Q: The target is a DUF1871 family protein from Peribacillus, and the site mixes acidic side chains with exposed phenylalanines. How does an antibody Fv cover the greasy rings without stranding charges away from water?

Target: MAEDLYSQVQKLLENWDPFEVGADGYETEIAECMQAIYEVDSVEELSAKIINIYEFSFGEVIKIEDAKKIAAEILLLKEQSSCS

Starting design: VH: EVQLVESGAEVKKPGASVKVSCKASGYTSRKQFMHWVRQAPGQRLEWMGWILLDSGTTKYSQKFQDRVTITRDTSASTAYMELSSLRSEDTAIYYCARPPQTKTPSGRLKTGRYFAYWGQGTLVTVSS VL: QSALTQPASVSGSPGQSITISCTGTSSDIGRYDYVSWFQQHPGKAPKLMLYDVSKRPSGVSSRFSGSKSGNTASLTISGLQAEDEADYYCSSYNSSPGFVFGGGTKLTVL

Here is the predicted structure of the unmutated complex.
């Protein structure tokens, strides 16, 4: 069975370790990111939202390059789910 | 127990500036956010901005961004809010407030999305 | 203008239950489950009564409960007591401008 977009993005973000500290409880941040992917359509906008979400939780700024990379992966999944 | 203690009441003339301090006690992490919220008499609470005590990074609400400056003391858990070009409408009680932090499985601190701790409030009166 | 809408006043008799509404938009209350409620007695700082829609901090009576449906959150106080007479404010987190507050509701216990 193919996974839906929500499940694919959630798994992607659950496996993402932006601070390189090992698996951690990012449930709050992932839920906020899931709302953000339905609000914007560009790597620039999504990466900025991701940076703000994690900064507010942890007081640390994700490198723009890393945020853009994960944003591009998410947007690719979003595009693939809308093609049929 | 976390306590937030603010500086004493101030009386200012229009056009002046005011600087209110807020010192946290009962914990020591510098990766804490300090928020400022004000309440004019009989009015709703208004969020003004936050500072991350570690880095000094700030964010201001759009209403106040041209007149508010939030700073901190790098050696202490103290934040300052300065409001310039005061008007009579700036008469209010100014609160500092903090969200709580919890530990993640890796031992990092994670900040909540609500204000668990409040200072006692600082009355600023602006009158001619 | 980012503000949450609350009734200006509500009243109830001792022992009754009352509900205070807090209506926002799909950009705040409808977007996340970050709704808080604060009690404020005259001359006092706000006190957190509920967070994350329905969670109570330690020391807050179970008479205080919360819920959310769509863009509207609700605070319910059961078994009203005289000391519940206060102003009540809701708030919501919106990562875009930060935090927004309701205009407040004066609760009178008669």
């Amino acid at each position: 069975m193919a996974e839906d977009l929500y499940s694919q993005v959630q798994k992607l973000l659950e496996n993402w370790d932006p601070f390189e500290v090992g698996a951690d409880g990012y449930e709050t941040e992932i839920a906020e990111c899931m709302q953000a992917i339905y609000e914007v359509d560009s790597v620039e906008e999504l990466s900025a939202k991701i940076i703000n979400i994690y900064e507010f939780s942890f007081g640390e700024v994700i490198k723009i390059e890393d945020a853009k990379k994960i944003a591009a992966e998410i947007l690719l999944l979003k595009e693939q789910s809308s093609c049929s | 127990e976390v306590q937030l203690v603010e500086s004493g009441a101030e009386v200012k003339k229009p056009g002046a500036s005011v600087k209110v301090s807020c010192k946290a006690s009962g914990y020591t992490s510098r990766k804490q956010f300090m928020h400022w919220v004000r309440q004019a008499p009989g009015q709703r609470l208004e969020w003004m901005g936050w500072i991350l005590l570690d880095s000094g990074t700030t964010k201001y609400s759009q209403k106040f961004q041209d007149r508010v400056t939030i700073t901190r003391d790098t050696s202490a858990s103290t934040a300052y809010m300065e409001l310039s070009s005061l008007r009579s409408e700036d008469t209010a009680i100014y609160y500092c407030a903090r969200p709580p932090q919890t530990k993640t499985p890796s031992g990092r601190l994670k900040t909540g999305r609500y204000f668990a701790y409040w200072g006692q409030g600082t009355l600023v009166t602006v009158s001619s | 203008q980012s503000a949450l809408t609350q009734p200006a006043s509500v009243s109830g008799s001792p022992g009754q239950s009352i509900t205070i509404s807090c209506t926002g938009t799909s950009s705040d209350i409808g977007r996340y489950d970050y709704v808080s409620w604060f009690q404020q007695h005259p001359g006092k700082a706000p006190k957190l009564m509920l967070y994350d829609v329905s969670k109570r901090p330690s020391g807050v009576s179970s008479r205080f409960s919360g819920s959310k449906s769509g863009n509207t959150a609700s605070l319910t106080i059961s078994g009203l007591q005289a000391e519940d007479e206060a102003d009540y404010y809701c708030s919501s987190y919106n990562s875009s401008p930060g935090f927004v507050f309701g205009g407040g509701t004066k609760l009178t216990v008669l």

A: The starting design surrounds target Phe56 with aromatic rings and pairs basic residues with target Glu29, Glu32, Glu39 and Glu60. All structures and binding outcomes here are computed, not measured. Numbering is sequential along each chain; binder residues are marked VH or VL, and unmarked ones belong to the target.

Q: The first trial makes VH Arg108→Pro, Leu109→Tyr, Thr111→Ile and Gly112→Tyr, all in CDR-H3. Which way does affinity shift?

A: Sharply downward, the prediction says. In the starting design, VH Arg108 lies against Phe19, Val21 and Phe58 and pairs with Glu60, while VH Thr111 hydrogen-bonds to Ser57. The variant has no reliable pose, but proline cannot form that salt bridge and may distort the loop.

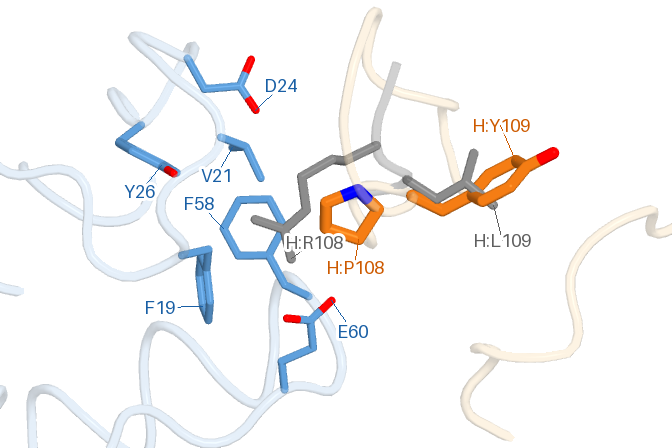
VH Arg108→Pro and VH Leu109→Tyr on the starting pose near Phe19, Phe58 and Glu60, with old side chains gray, new ones orange and target residues blue. Only one of the repeated predictions is pictured each time, with dashes for its possible hydrogen bonds; the text counts only contacts that most of the models share.

Q: Do VH Phe33→His, VH Leu52→Thr, VH Leu109→Ile and VL Tyr34→Gln strengthen the hold?

A: No, predicted binding weakens, so the start remains the current lead. VH His33 adds a hydrogen bond to the Phe56 backbone, but both it and VH Thr52 give up packing against Gly59. VL Gln34 still bonds to Glu32 without resting on it. Lost packing may outweigh the polar gain.

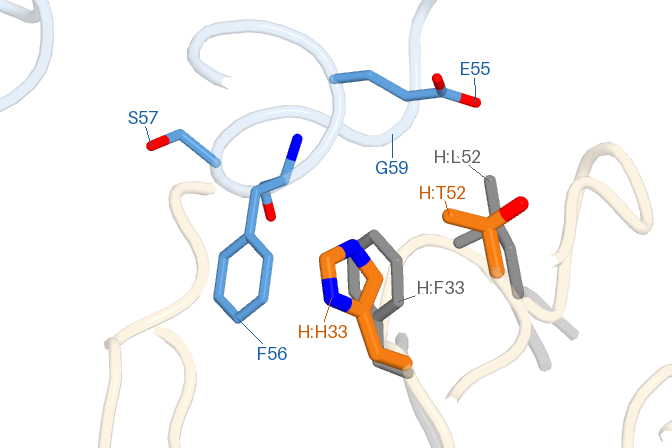
VH Phe33→His and VH Leu52→Thr beside target Phe56 and Gly59.

Q: With VH Thr104→Tyr, VH Lys110→Arg and VH Thr111→Asn, does the variant bind more tightly than the current lead?

A: Yes, it is predicted to, and it becomes the current lead. VH Tyr104 trades Asp24 for packing on Val21 and a hydrogen bond to the Gly25 backbone. VH Asn111 keeps the main-chain bond to Ser57 and adds one to the Phe56 backbone, a natural partner for an amide. VH Arg110 retains the Glu29 salt bridge but drops the bonds to Gly25 and Thr28. No single mutation can take the credit.

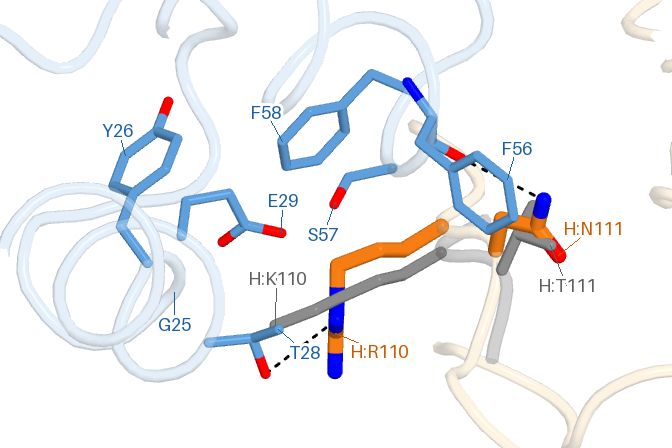
VH Lys110→Arg and VH Thr111→Asn with target Glu29, Phe56 and Ser57.

Q: What affinity change is expected from VH Tyr104→Thr, VH Arg108→Pro, VH Asn111→Ile and VH Gly112→Arg?

A: A large predicted decrease, with no dependable pose. The mutations remove the ring on Val21, the charge facing Glu60 and the amide beside Phe56, plausibly loosening several loop anchors at once.

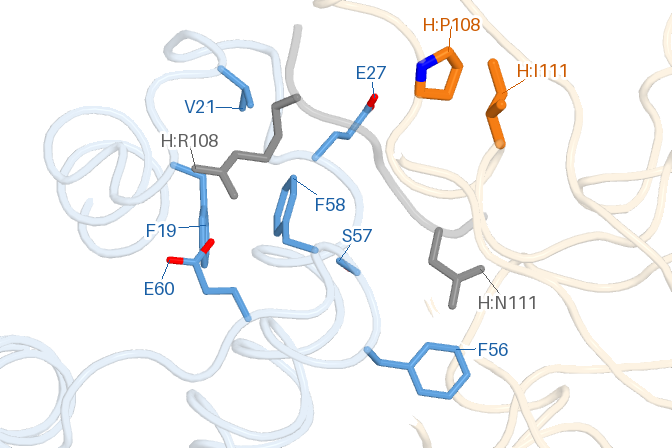
VH Arg108→Pro and VH Asn111→Ile on the lead's pose, near target Val21, Phe56 and Glu60.

Q: Is the combination of VH Phe33→His, VH Leu109→Phe, VH Arg113→Gly and VL Tyr32→Arg favourable?

A: No, it is modelled as strongly unfavourable. VH Arg113 pairs with Glu32, bonds to Ser57 and leans on Thr28 and Phe56; glycine only grazes Phe56. VL Arg32 makes its own salt bridge to Glu32, which suggests that supplying the charge from elsewhere is not enough.

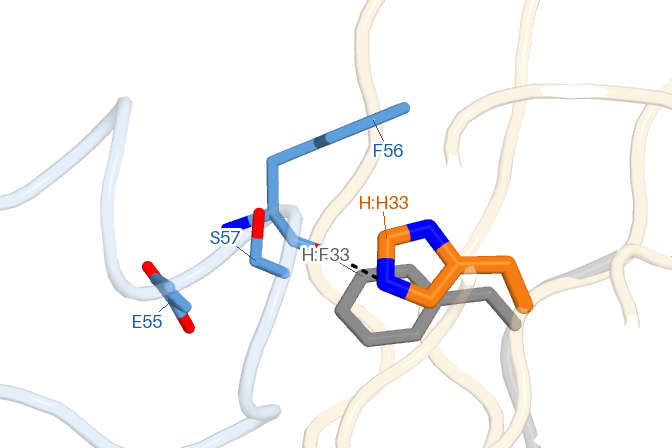
VH Phe33→His near target Glu55, Phe56 and Ser57, with the lead overlaid on the variant's pose.

Q: In which direction do VH Ser55→Asn, VH Pro99→Leu, VH Arg110→Lys and VL Asp33→Asn move affinity?

A: Upward in the prediction, making this the current lead. VH Leu99 reaches Phe56, where proline makes no lasting contact. The restored VH Lys110 regains the Gly25 backbone bond and still pairs with Glu29. Neither new asparagine touches the target consistently, though removing an aspartate may ease repulsion from this acidic surface.

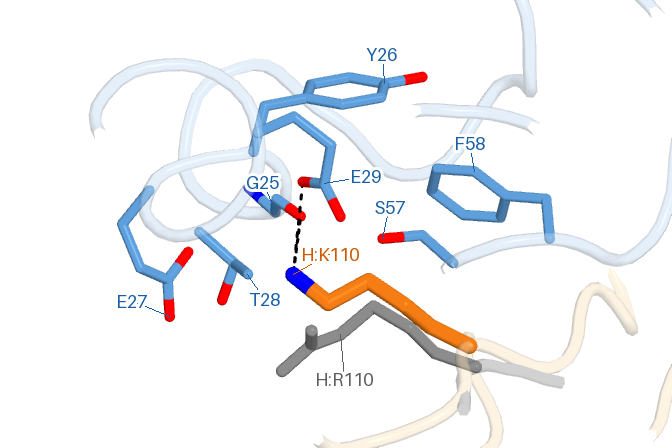
VH Arg110→Lys among target Gly25, Glu29, Ser57 and Phe58.

Q: Do VH His35→Leu, VH Ser106→Trp, VL Pro97→Met and VL Gly98→Glu strengthen binding?

A: Yes, computed binding strengthens, and all four carry into the current lead. VL Met97 lays a flexible, nonpolar chain against Asn52 and Phe56, a possible source of the gain. The other contacts explain little: VH Leu35 loses touch with Phe56, VH Trp106 gives up serine's bond to the Glu20 backbone, and VL Glu98 has no regular partner.

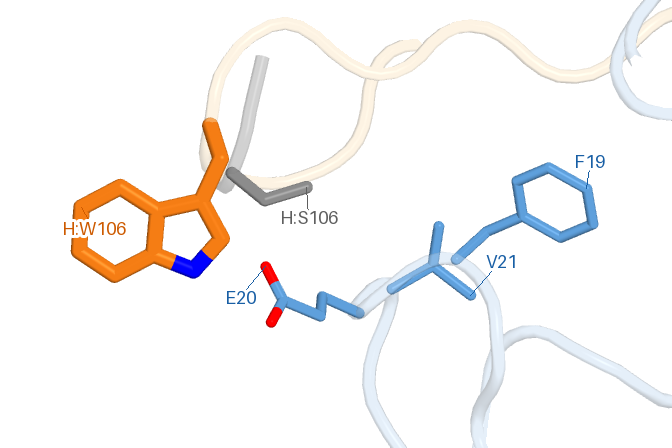
VH Ser106→Trp beside target Phe19, Glu20 and Val21.

Q: Does a variant with VH Trp50→Ser, VH Asn55→Tyr, VH Tyr104→Val and VL Tyr93→Val bind more tightly?

A: No, binding is predicted to be weaker. Phe56 loses two aromatic neighbours, VH Trp50 and VL Tyr93. VH Tyr55 lies against Glu60 and Val61 but forfeits the Glu55 hydrogen bond that asparagine makes in the current lead. VH Val104 reaches Val21 but not Gly25. The smaller side chains probably leave gaps.

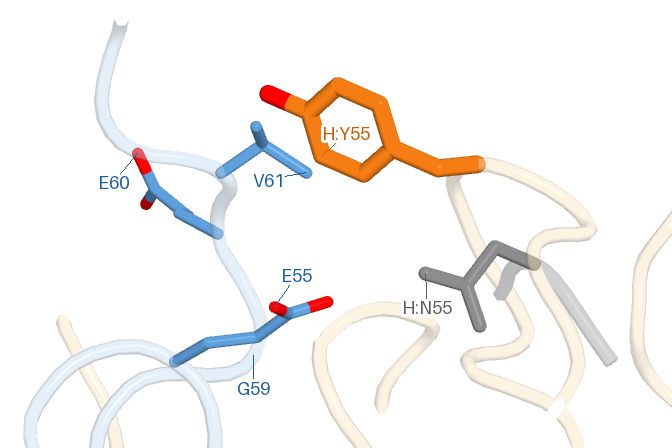
VH Asn55→Tyr with target Glu55, Glu60 and Val61.

Q: What change is expected from VH Pro105→Leu, VH Asn111→Asp, VH Arg113→Ile and VL Arg31→Tyr?

A: A steep fall in predicted affinity, and the pose is uncertain. The arginines that pair with Glu32 and Glu39 are gone. VH Asp111 also brings negative charge to an acidic site and lacks asparagine's side-chain hydrogen-bond donor, which may compound the loss.

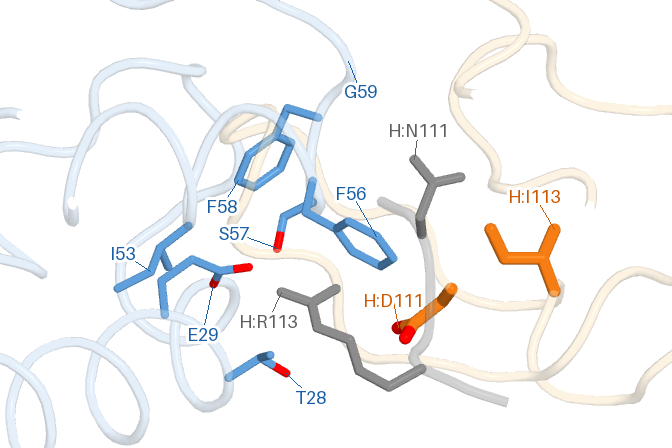
VH Asn111→Asp and VH Arg113→Ile on the lead's pose, near target Glu29, Phe56 and Ser57.

Q: Are VH Phe33→Pro, VH Leu109→Phe, VL Tyr93→Asp and VL Ser95→Asp favourable together?

A: No, the prediction is very unfavourable and yields no trustworthy pose. VH Phe33 and VL Tyr93 both flank Phe56 in the current lead. Removing their rings while adding two carboxylates likely suits neither the greasy nor the acidic part of the site.

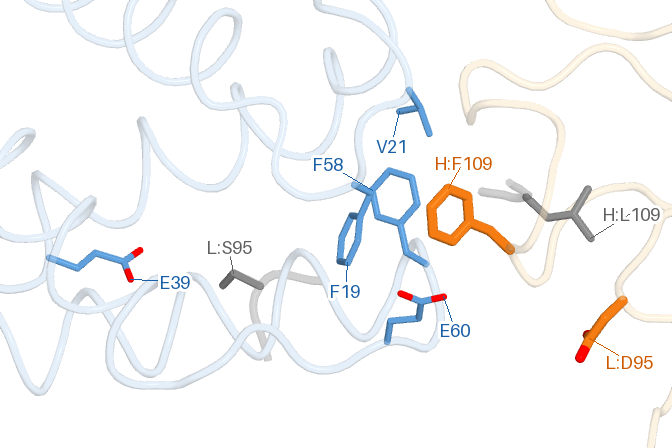
VH Leu109→Phe and VL Ser95→Asp with target Glu39 and Phe58.

Q: Which way does affinity go with VH Phe33→Leu, VH Arg108→Gly, VH Arg113→Pro and VL Tyr32→Phe?

A: Far downward, as modelled. The new contacts cannot be placed reliably. The swaps at the rings beside Phe56 and Gln35 are chemically mild, so losing the arginines that meet Glu60 and Glu32 seems the likelier cause, perhaps with a change in loop shape.

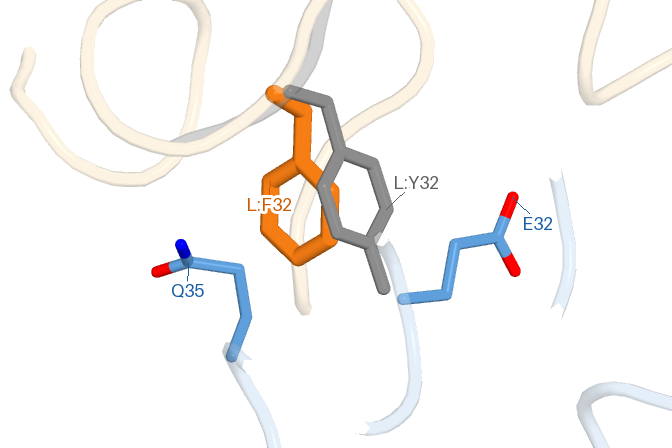
VL Tyr32→Phe on the lead's pose, beside target Glu32 and Gln35.

Q: Do VH Arg108→Gly, VH Leu109→Ala, VH Lys110→Leu and VL Tyr34→Arg tighten the grip?

A: No, expected binding is much weaker, without a convincing pose. Glu60 and Glu29 lose basic partners in CDR-H3, and Glu32 loses a hydrogen-bonding tyrosine. The added VL arginine apparently cannot compensate.

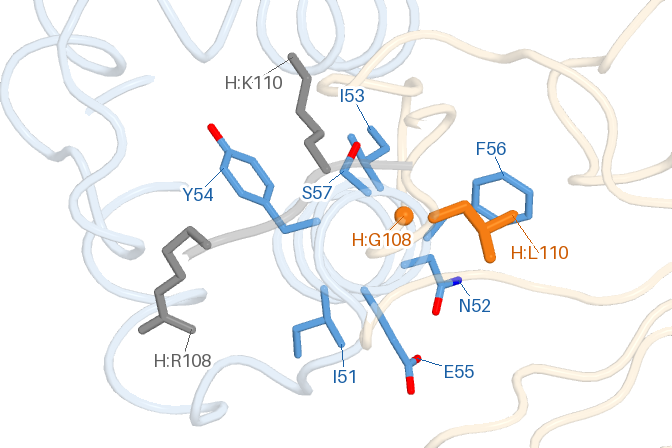
VH Lys110→Leu and VH Arg108→Gly on the lead's pose, with target Ile51 through Ser57.

Q: With VH Tyr104→Thr, VH Lys110→Arg, VH Asn111→Ile and VH Arg113→Tyr, is binding tighter than in the current lead?

A: No, it is computed to be far weaker, and the pose moves. VH Arg110 preserves lysine's contacts, making it a less likely cause. VH Tyr113 hydrogen-bonds to Glu29 and Ser57 but cannot replace the Glu32 salt bridge. VH Ile111 keeps only its main-chain hydrogen bond to Ser57, along with some packing, and VH Thr104 hardly reaches Val21.

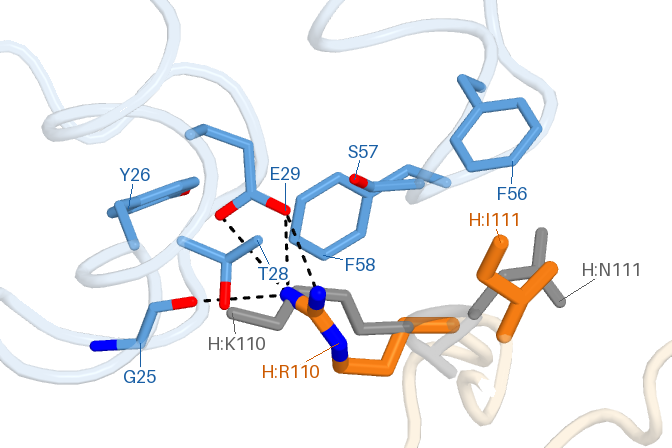
VH Lys110→Arg and VH Asn111→Ile near target Gly25, Glu29, Phe56 and Ser57.

Q: What is the expected effect of VH Asp54→Ile, VH Thr57→Ala, VH Arg108→Glu and VL Arg31→Lys?

A: A large drop in predicted affinity, with a displaced pose. VH Glu108 leaves Phe19, Val21 and Glu60 for Tyr6 and Ala31, consistent with repulsion from Glu60. VL Lys31 stays positive yet loses Gln35 and Glu39, so arginine's reach may matter there.

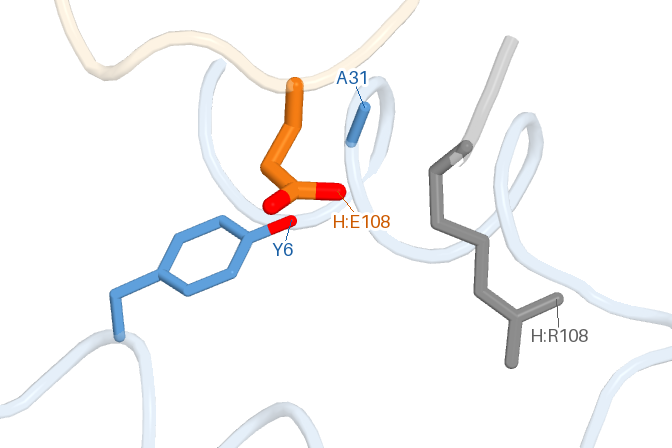
VH Arg108→Glu near target Tyr6 and Ala31, with the lead overlaid on the variant's pose.

Q: Is it favourable to combine VH Leu109→Val, VL Arg31→Ile and VL Tyr34→Leu?

A: No, it is predicted to be unfavourable. VL Ile31 still touches Gln35 but cannot pair with Glu39, and VL Leu34 loses the hydrogen bond to Glu32 and the packing on Thr28. VH Val109 stays marginal, like leucine. The cost probably comes from offering hydrocarbon to carboxylates.

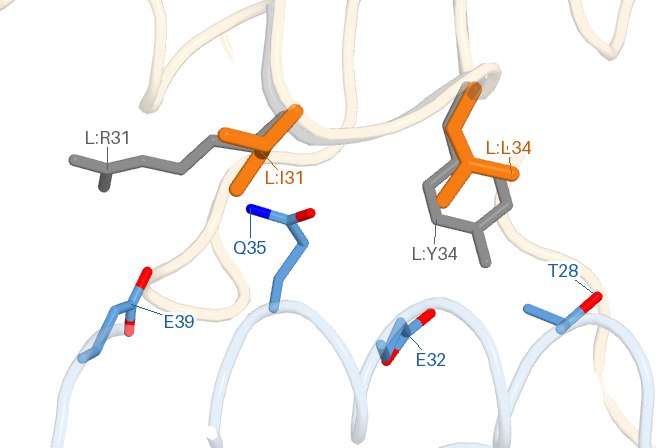
VL Arg31→Ile and VL Tyr34→Leu facing target Thr28, Glu32, Gln35 and Glu39.

Q: Where do VH Tyr104→Thr, VH Asn111→Ile and VH Gly112→Lys take affinity?

A: Downward, by prediction. VH Thr104 loses the ring's packing on Val21 and Gly25, and VH Ile111 loses the amide's bonds to the Phe56 and Ser57 backbone. VH Lys112 finds no acidic partner, suggesting that extra positive charge needs the right placement.

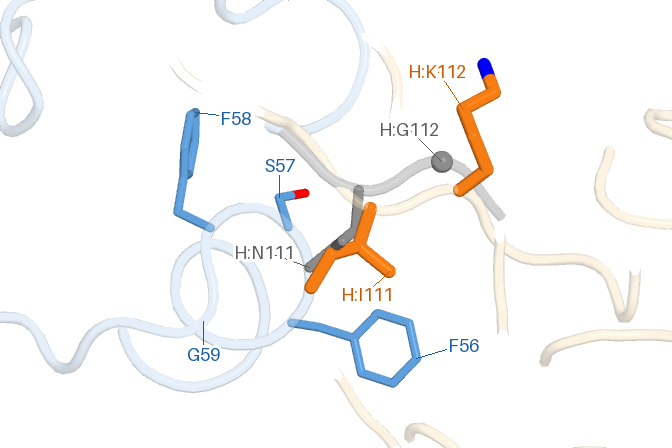
VH Asn111→Ile and VH Gly112→Lys along target Phe56 through Gly59.

Q: Do VH Lys31→His, VH Asn111→Phe, VL Ser95→Tyr and VL Met97→Phe strengthen the hold?

A: No, modelled binding weakens greatly. VL Tyr95 gains contact with Gln35 and VL Phe97 with Ile53. However, VH His31 loses lysine's salt bridge to Glu60, and VH Phe111 retains only the main-chain bond to Ser57. Added aromatic surface seems a poor exchange for those polar contacts.

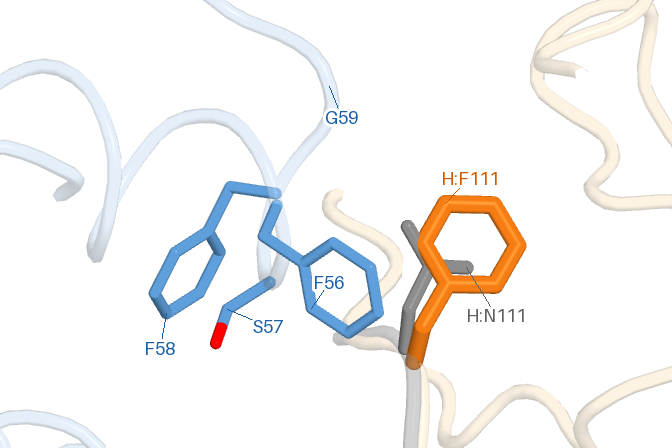
VH Asn111→Phe beside target Phe56, Ser57 and Phe58.

Q: Does the variant with VH Leu52→Phe, VH Leu99→Gly and VH Gly112→Leu bind more tightly?

A: No, predicted binding is far weaker, and no clear pose emerges. VH Gly99 removes a side chain that rests on Phe56. VH Phe52 may crowd Glu55 and Gly59, and VH Leu112 may strain the loop, though both ideas are conjecture.

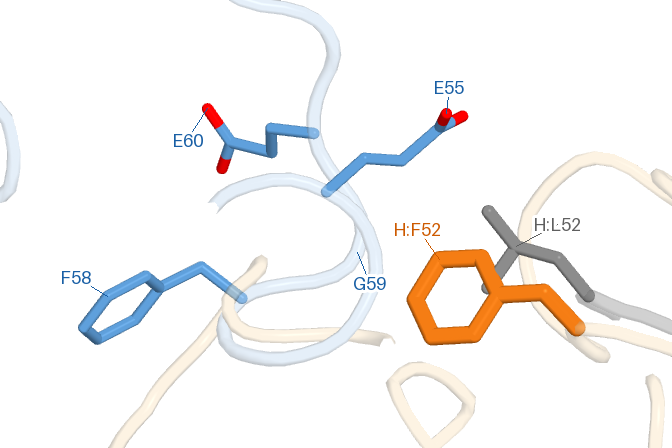
VH Leu52→Phe on the lead's pose, near target Glu55 and Gly59.

Q: Which design is best overall?

A: The lead from the seventh trial, predicted to bind far better than the start, with a confidently modelled interface. Its VH carries His35→Leu, Ser55→Asn, Pro99→Leu, Thr104→Tyr, Ser106→Trp and Thr111→Asn; its VL carries Asp33→Asn, Pro97→Met and Gly98→Glu.

Final design: VH: EVQLVESGAEVKKPGASVKVSCKASGYTSRKQFMLWVRQAPGQRLEWMGWILLDNGTTKYSQKFQDRVTITRDTSASTAYMELSSLRSEDTAIYYCARLPQTKYPWGRLKNGRYFAYWGQGTLVTVSS VL: QSALTQPASVSGSPGQSITISCTGTSSDIGRYNYVSWFQQHPGKAPKLMLYDVSKRPSGVSSRFSGSKSGNTASLTISGLQAEDEADYYCSSYNSSMEFVFGGGTKLTVL

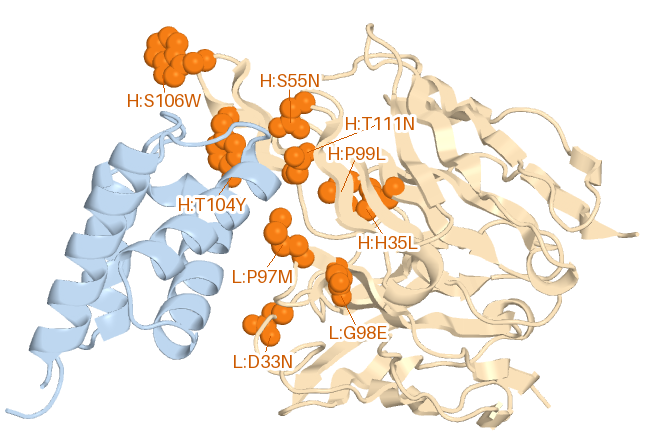
The final complex, with the target pale blue, the binder pale orange and side chains that differ from the start as orange spheres.

Q: So what does this target want from a binder?

A: Because the mutations come in groups, each position's role is an inference. The predictions favour long basic side chains placed at the glutamates: VH Arg108 and VH Lys31 at Glu60, VH Arg113 at Glu32, VL Arg31 at Glu39, and lysine or arginine at VH position 110 facing Glu29.

They also favour enclosing Phe56 with aromatic and nonpolar groups: VH Phe33, VH Trp50, VH Leu99, VL Tyr93, VL Met97 and VL Phe99. Alongside these, VH Asn111 offers an amide to the target backbone, VH Tyr104 covers Val21 and Gly25, and VL Tyr34 bonds to Glu32.

They disfavour stripping those positive charges, putting acids at VH positions 108 or 111, shrinking the rings around Phe56, or replacing VH Asn111 with a hydrophobe. Every variant that replaces VH Gly112 or adds proline to CDR-H3 is also predicted to bind less well, so the loop's shape seems worth preserving.